Swapping side chains in a nanobody against PA0329

The target was the bacterial UPF0339 protein PA0329: MAAKFHLKKAKDGQFHFNLHAANGEIILTSELYKAKDSALGGIESVRKNSQRDGAFEVKPANNGKFHFVLKATNGQVVGQSQLYASQANAEAGVQSVKRATPEAGLSDES

The starting nanobody was: QVQLQESGGGLVQPGGSLRLSCAASGTSSIYGLVGWYRQAPGKERELVASIFSDDRTKYAESVEGRFTISRDNVKNTLYLQMNSLKPEDTAMYYCRDFIYDSWGQGTQVTVSS

This is the structural model for those sequences.
């Protein structure tokens, strides 16, 4: 099974996407976008920024868990991970995003 | 599985205020993209407010300037402060976790004179 972006539309007309790793795990979640073209641009921003050194930040979260964010060059968060049990697991998730994004296809479910 | 529980709804007069809470419990977290939706009788569920992991917020035009979404990561709780309430704000209010596509049971807000 290959990694994929899943683009979704809510009933209110807003768009967002998730990146699924090859094993089906959701490894990155976007913000909401008002327009489909903006969400498509967000997917391309994730592909580009995931390959840039320093774009990821692994952060502690509540309950002793960890997550990471992917930032654009202007510092805005373009994607966020799920919670991981440890820093090592979150860092493995970062590597999973880096491996997935160059060739991940698009499942347009909007 | 995310478990979400809304509270804080009730009956209020026009111009009044309410603060809704959404507590995440169990293995769940409100960390990431989360938001408040509402559904009035006979209408479709609509997004009221959302907040992303970097605390950027978005609001429906109908509530901008009157409602404020916020989050307490220590308490694992999402809030909606609703000021200057109007009869058209009457609805069942739901919180949503966009990562797991999970919804709470809802809390009723009724604005009536």
């Amino acid at each position: 099974m290959a990694a994929k972006f899943h683009l979704k539309k809510a009933k209110d007309g807003q768009f967002h996407f998730n990146l699924h790793a090859a094993n089906g795990e959701i490894i990155l979640t976007s913000e909401l976008y008002k327009a489909k073209d903006s969400a498509l641009g967000g997917i391309e921003s994730v592909r580009k920024n995931s390959q840039r050194d320093g774009a990821f930040e692994v952060k502690p979260a509540n309950n002793g868990k960890f997550h990471f964010v992917l930032k654009a060059t202007n510092g805005q968060v373009v994607g966020q991970s799920q919670l991981y049990a440890s820093q090592a697991n979150a860092e493995a998730g970062v590597q999973s995003v880096k491996r997935a994004t160059p060739e991940a296809g698009l499942s347009d479910e909007s | 599985q995310v478990q979400l529980q809304e509270s804080g709804g009730g009956l209020v007069q026009p111009g009044g205020s309410l603060r809704l809470s959404c507590a995440a419990s169990g293995t769940s977290s409100i960390y990431g993209l989360v938001g408040w939706y509402r559904q009035a009788p006979g209408k479709e569920r609509e997004l009221v407010a959302s907040i992303f992991s970097d605390d950027r917020t978005k609001y429906a035009e109908s509530v901008e300037g009157r409602f404020t979404i916020s989050r307490d990561n220590v308490k694992n709780t999402l809030y909606l402060q609703m000021n200057s309430l109007k009869p058209e704000d009457t609805a069942m209010y739901y919180c949503r976790d966009f990562i797991y596509d999970s919804w709470g049971q809802g809390t009723q807000v009724t604005v009536s004179s």

Residues are numbered sequentially along each chain, not by an antibody scheme. No binding was measured; every structure and outcome here is a computed prediction.

The site combined strand residues of the target, including H16, N18, L28, T29, H67 and Q80, with loop residues such as I26, E31, L32, V77 and Q82. It thus mixed greasy side chains with polar and charged ones. Each round was built on, and compared with, the best design so far, called the parent. The starting nanobody, the first parent, could not be placed reliably on the target, so its residues had no dependable contacts.

Round 1 paired S50R in the binder's CDR2 with F98L in CDR3, replacing a small hydroxyl side chain with a long cation and an aromatic ring with a branched chain. These swaps gave a predicted affinity that was compromised. The variant's placement was also uncertain, so no contact could explain the loss.

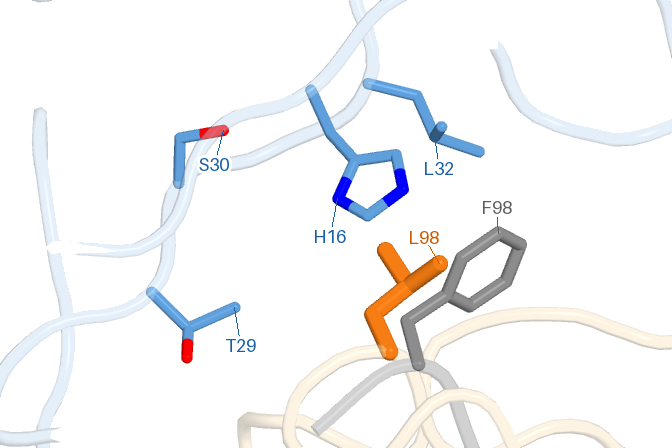
F98L near target H16, T29, S30 and L32, with the old side chain gray, the new one orange and target residues blue. The close-ups each come from a single predicted structure, whose polar contacts are dashed; only those that persist from model to model count as bonds in the text.

Round 2 combined Y31F in CDR1 with S50Y and R56G in CDR2, removing a hydroxyl, adding a ring and deleting a charged side chain. The predicted outcome for engagement of the target was a loss. The binding position remained unresolved.

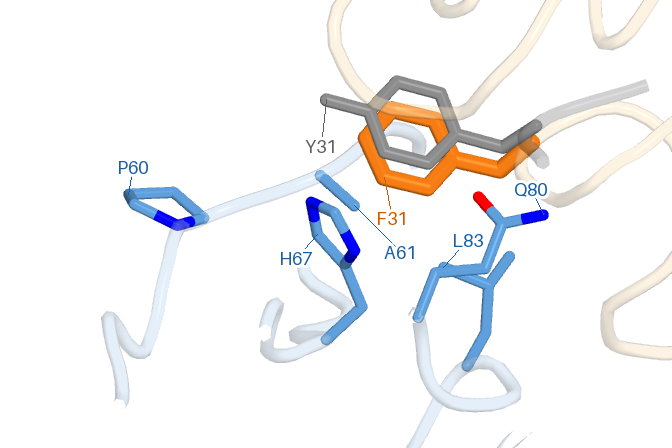
Y31F near target A61, H67, Q80 and L83.

Round 3 made Y31K and G32N in CDR1 and S53T in CDR2. Per the model, binding moved downward relative to the parent. Replacing glycine can restrict a loop's shapes, but without a credible complex that explanation was only a guess.

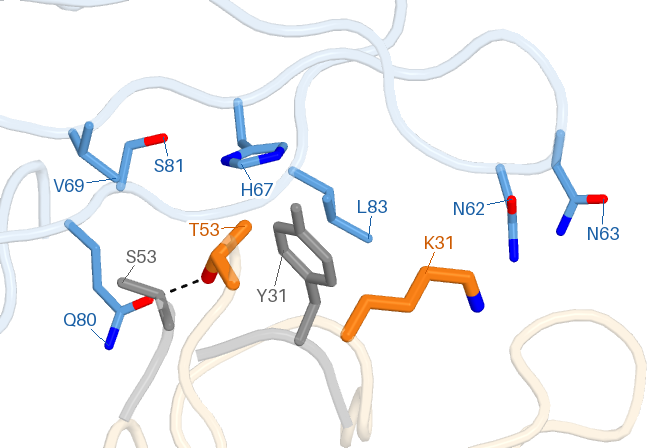
Y31K and S53T near target N62, H67, Q80 and L83.

Round 4 exchanged one hydrophobic residue for another in each CDR, with L33I, F52L and F98W. Of the two designs, the better predicted binder was the parent. Reshaping these side chains yielded no trustworthy interface.

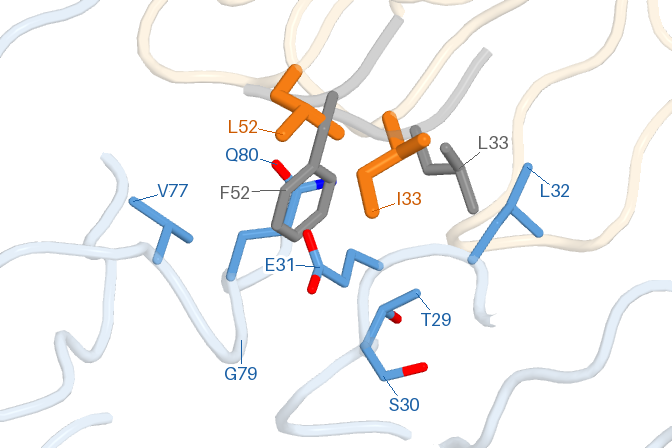
F52L and L33I near target E31, L32, V77 and Q80.

Round 5 stayed within CDR1, where Y31F removed the hydroxyl and L33R put a charge in place of leucine. Weaker binding was computed. Arginine can pair with acidic residues, but no such pairing could be established.

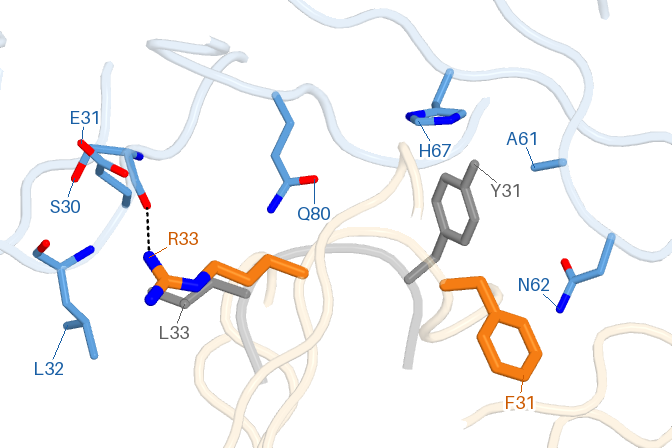
Y31F and L33R near target E31, L32, A61 and H67.

Round 6 added a charge to CDR2 with S53R, and made CDR3 more polar with F98Y and Y100N. Introduced into the binder, these swaps lowered the predicted affinity. The extra hydrogen-bonding groups found no reliable partners.

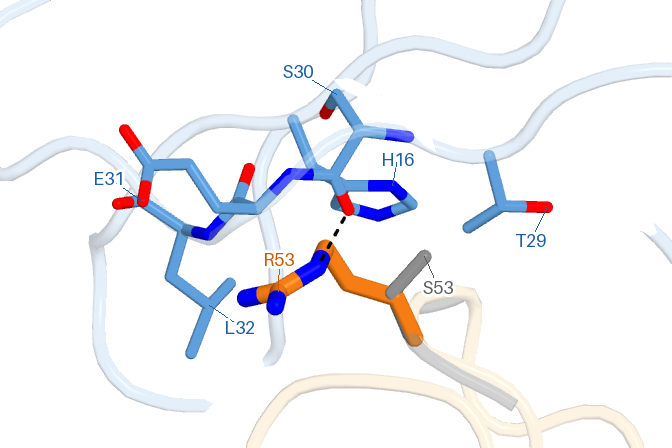
S53R with target H16, S30, E31 and L32, the old binder laid onto the new pose.

Round 7 joined L33R to two CDR2 swaps, F52V and D54E, which shrank a hydrophobic side chain and lengthened an acidic one. The modelled result was a loss of engagement, again without a settled orientation.

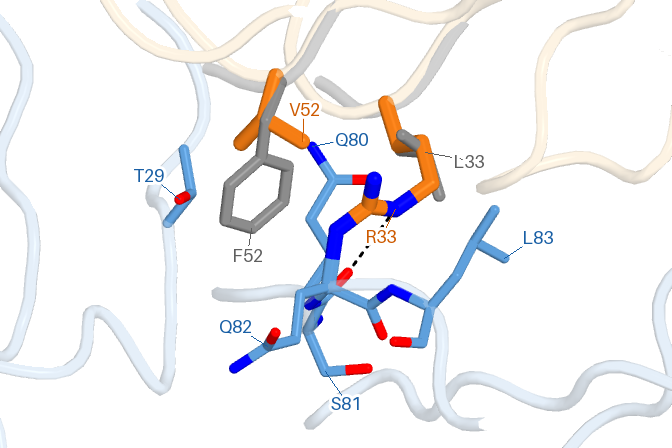
F52V and L33R with target T29, Q80, Q82 and L83, the old binder laid onto the new pose.

Round 8 took a ring out of CDR1 with Y31N and put one into CDR2 with S50F. Predicted binding went down. All the variants at position 50 had now lost, though each carried other swaps too.

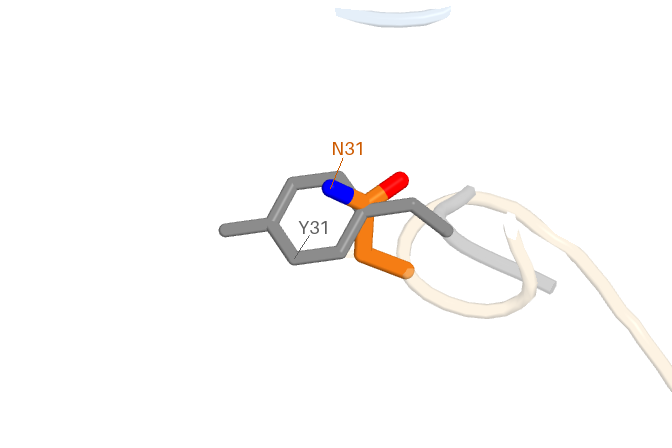
Y31N, the old binder laid onto the new pose, with no target residue close enough to draw.

Round 9 placed nonaromatic hydrophobic residues in CDR1 with Y31I and L33M, and a smaller ring in CDR3 with Y100H. Between parent and variant, the model preferred the parent. The docking was too uncertain to say why.

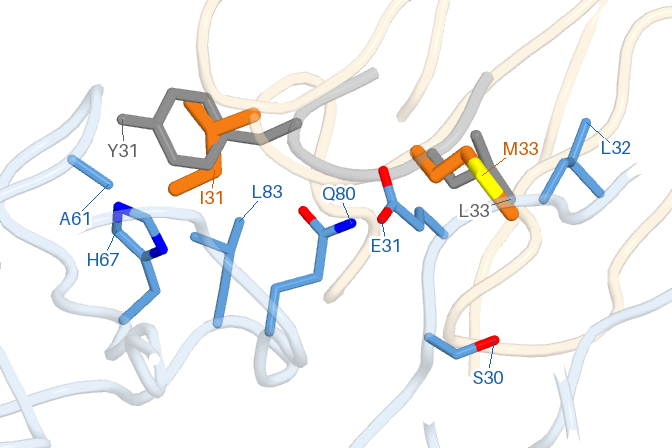
Y31I and L33M near target E31, L32, A61 and H67.

Round 10 repeated Y31K and G32N without S53T. The calculation gave weaker binding and no dependable placement. The CDR1 pair was therefore unfavorable even without the CDR2 swap.

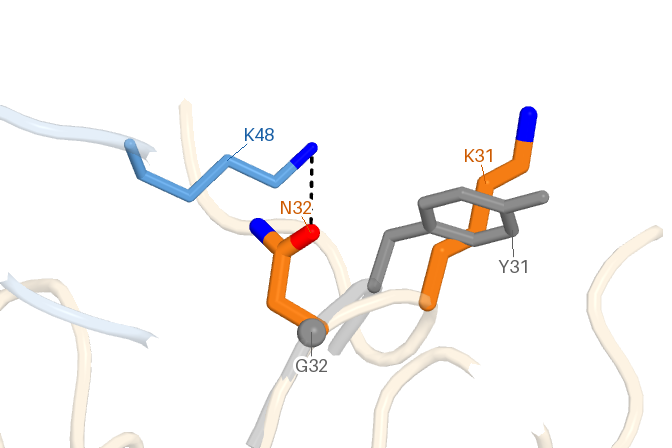
Y31K and G32N with target K48, the old binder laid onto the new pose.

Round 11 removed a CDR1 side chain with I30G, and shortened two in CDR2 with F52L and K58H. Together they compromised the predicted affinity. No defined interface emerged to show which mattered.

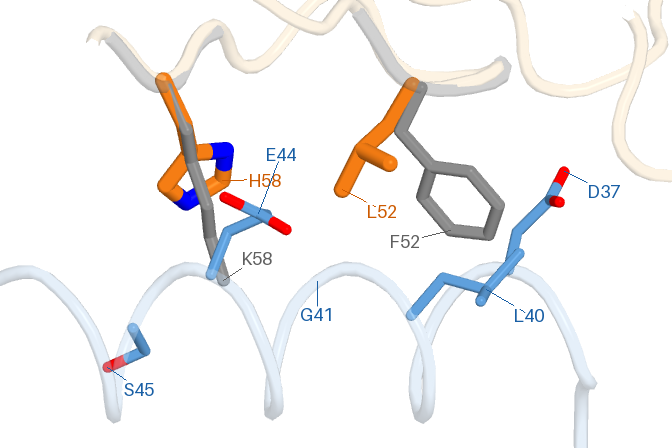
F52L and K58H with target D37, L40, E44 and S45, the old binder laid onto the new pose.

Round 12 made Y31L, G32R and K58M, dropping a ring and shifting a positive charge from CDR2 to CDR1. The expected effect on engagement was a loss. With the variant still unplaced, the starting design remained the parent.

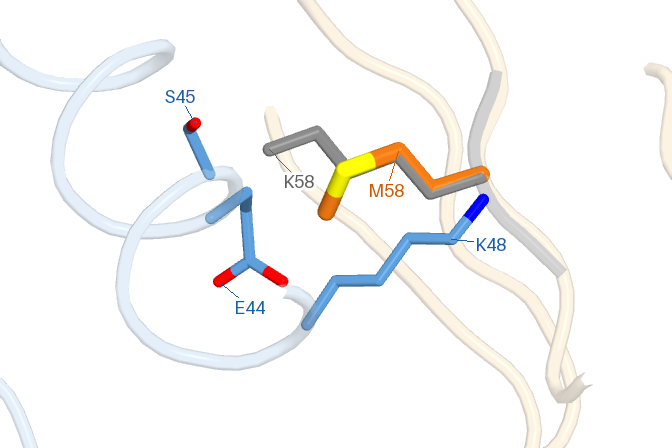
K58M with target E44, S45 and K48, the old binder laid onto the new pose.

Round 13 changed neighbors in CDR3, neither of which had known contacts: F98W enlarged a ring, and I99M replaced a branched side chain with a flexible one. Per the model, binding moved sharply upward, and the variant became the parent.

The nanobody now took a defined position. Its W98 lay against target H16 and L32. Its M99 touched target I26, T29, S81 and Q82, while its backbone hydrogen-bonded to target N18. Methionine's flexibility may have let it fit this mixed surface where isoleucine, branched close to the backbone, could not. Because the swaps came together, neither could be given sole credit.

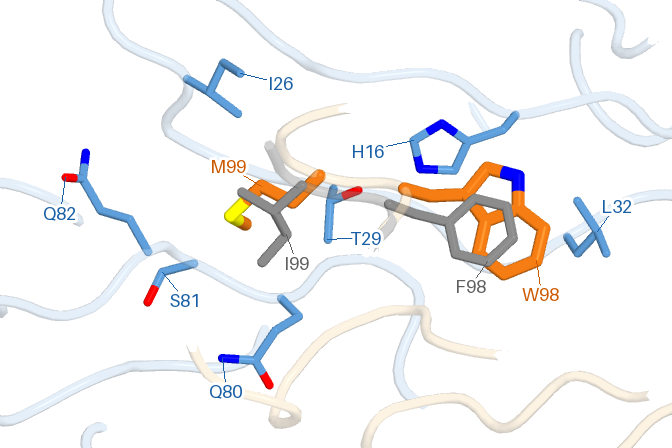
I99M and F98W near target H16, I26, T29, L32 and Q82.

Round 14 made S53G and W98F. In the parent, S53 rested against target Q80 and hydrogen-bonded to it, while W98 contacted target H16 and L32. Of the two designs, the parent was predicted to bind better.

F98 kept the tryptophan's partners, but G53 lost the hydrogen bond and only grazed Q80. Elsewhere, binder F52 gained target T29, and framework L47 shifted from target Q14 to D12. Losing the serine hydroxyl was a plausible cause, although S53G was not tested alone.

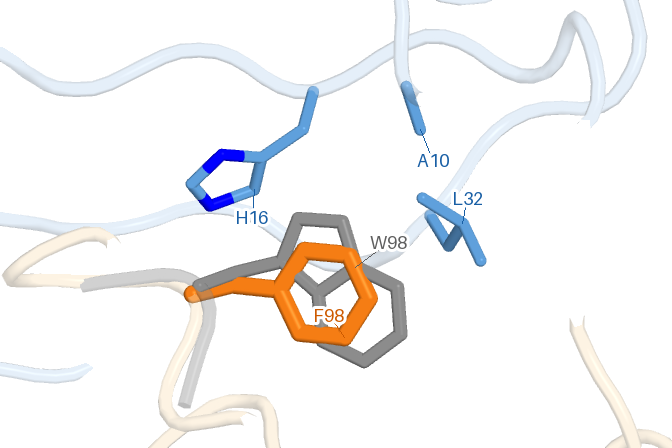
W98F near target A10, H16 and L32.

Round 15 made W98F, Y100F and D101P, all in CDR3. Besides W98's contacts with target H16 and L32, the parent's Y100 brushed target I26 and Q82, and its D101 brushed target K8. Weaker binding was computed, and the parent was kept.

F98 retained both partners and added a backbone hydrogen bond to target N18. F100 sat more firmly against I26 and Q82, binder M99 reached target L28, and L47 again traded Q14 for D12. P101 had no steady contact. These mostly added contacts did not explain the loss. Proline may have strained the loop, or the acidic group near K8 may have been missed.

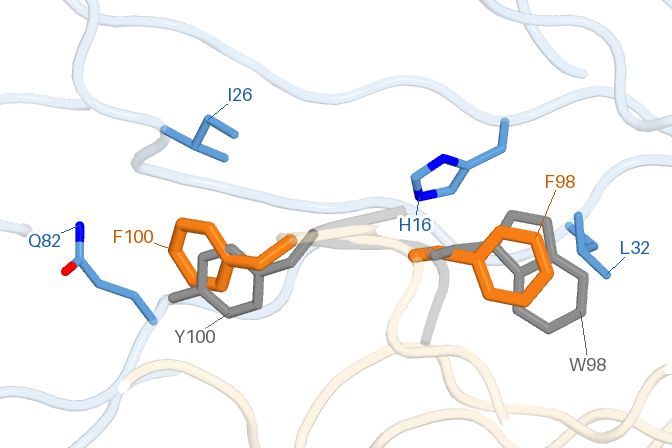
W98F and Y100F near target H16, I26, L32 and Q82.

Round 16 combined L33M in CDR1 with W98F and Y100W in CDR3. The parent's L33 touched target H16, E31 and L32, its W98 shared H16 and L32, and its Y100 only skimmed I26 and Q82. Introduced into the binder, the swaps gave an improved predicted affinity, and this variant became the parent.

M33 kept E31 and L32 but gave up H16, while F98 held both H16 and L32. W100 settled against I26 and Q82, and M99 extended to L28. Tryptophan's broad ring may have covered the I26 patch better. However, round 15 had made similar contacts and lost, so contacts alone did not account for the gain. W98F had appeared in both losing and winning combinations, leaving its own effect unknown.

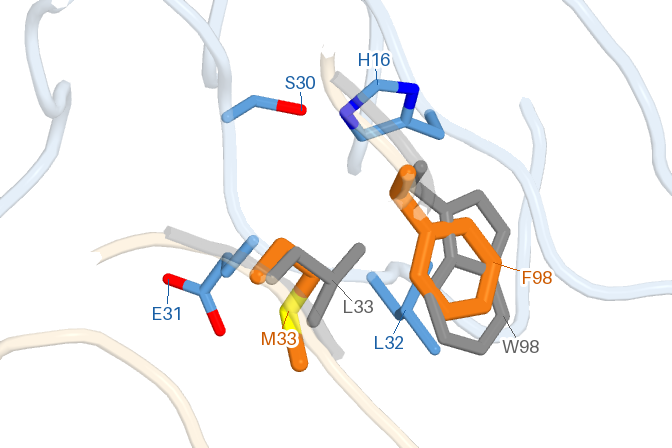
L33M and W98F near target H16, S30, E31 and L32.

Round 17 made S29A in CDR1 and F52L in CDR2. The parent's S29 touched target L83, and its F52 spread across target S30, E31, V77, G79 and Q80. The predicted outcome for engagement was a large loss, and the parent stayed.

The variant could no longer be placed reliably. A flat ring can lie close over a glycine such as G79, and leucine may have been unable to fill that space. A contribution from S29A could not be excluded.

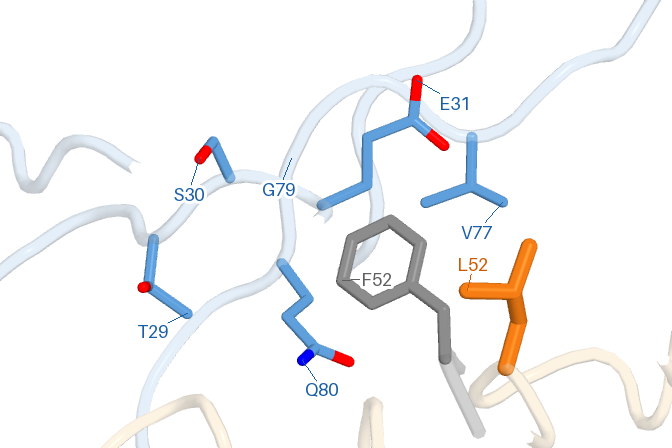
F52L near target S30, E31, V77, G79 and Q80.

The best design came from round 16. It differed from the start by L33M, I99M and Y100W, had a confidently modelled interface and was predicted to bind far better.

Its sequence was: QVQLQESGGGLVQPGGSLRLSCAASGTSSIYGMVGWYRQAPGKERELVASIFSDDRTKYAESVEGRFTISRDNVKNTLYLQMNSLKPEDTAMYYCRDFMWDSWGQGTQVTVSS

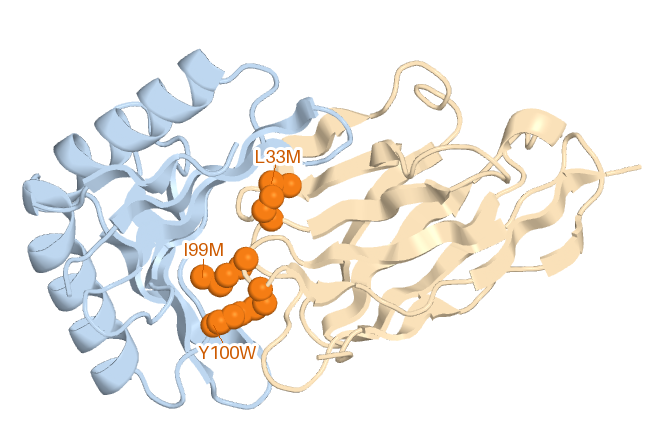
The final complex, with the target pale blue, the binder pale orange and side chains that differ from the start as orange spheres.

Against this target, the predictions favored a hydrophobic CDR3. That meant phenylalanine or tryptophan at binder position 98 over target H16 and L32, methionine at 99 reaching I26, L28 and T29 with its backbone bonded to N18, and tryptophan at 100 beside I26 and Q82. Every well-placed design carried M99, although I99M was never tested alone. In CDR1, the favored design set M33 against target E31 and L32, and Y31 against A61 and H67 with a hydrogen bond to the N62 backbone.

In CDR2, the predictions favored an aromatic F52 surrounded by polar partners. Binder S53 hydrogen-bonded to target Q80, D54 and R56 to the V77 backbone, and K58 to the L32 backbone, while R56 also formed a salt bridge with target E31. Framework Y37 and L47 added contacts with target D12 and Q14. The combinations argued for avoiding a smaller side chain at 52, loss of the hydroxyl at 53 and proline at 101, though each warning rested on swaps made alongside others.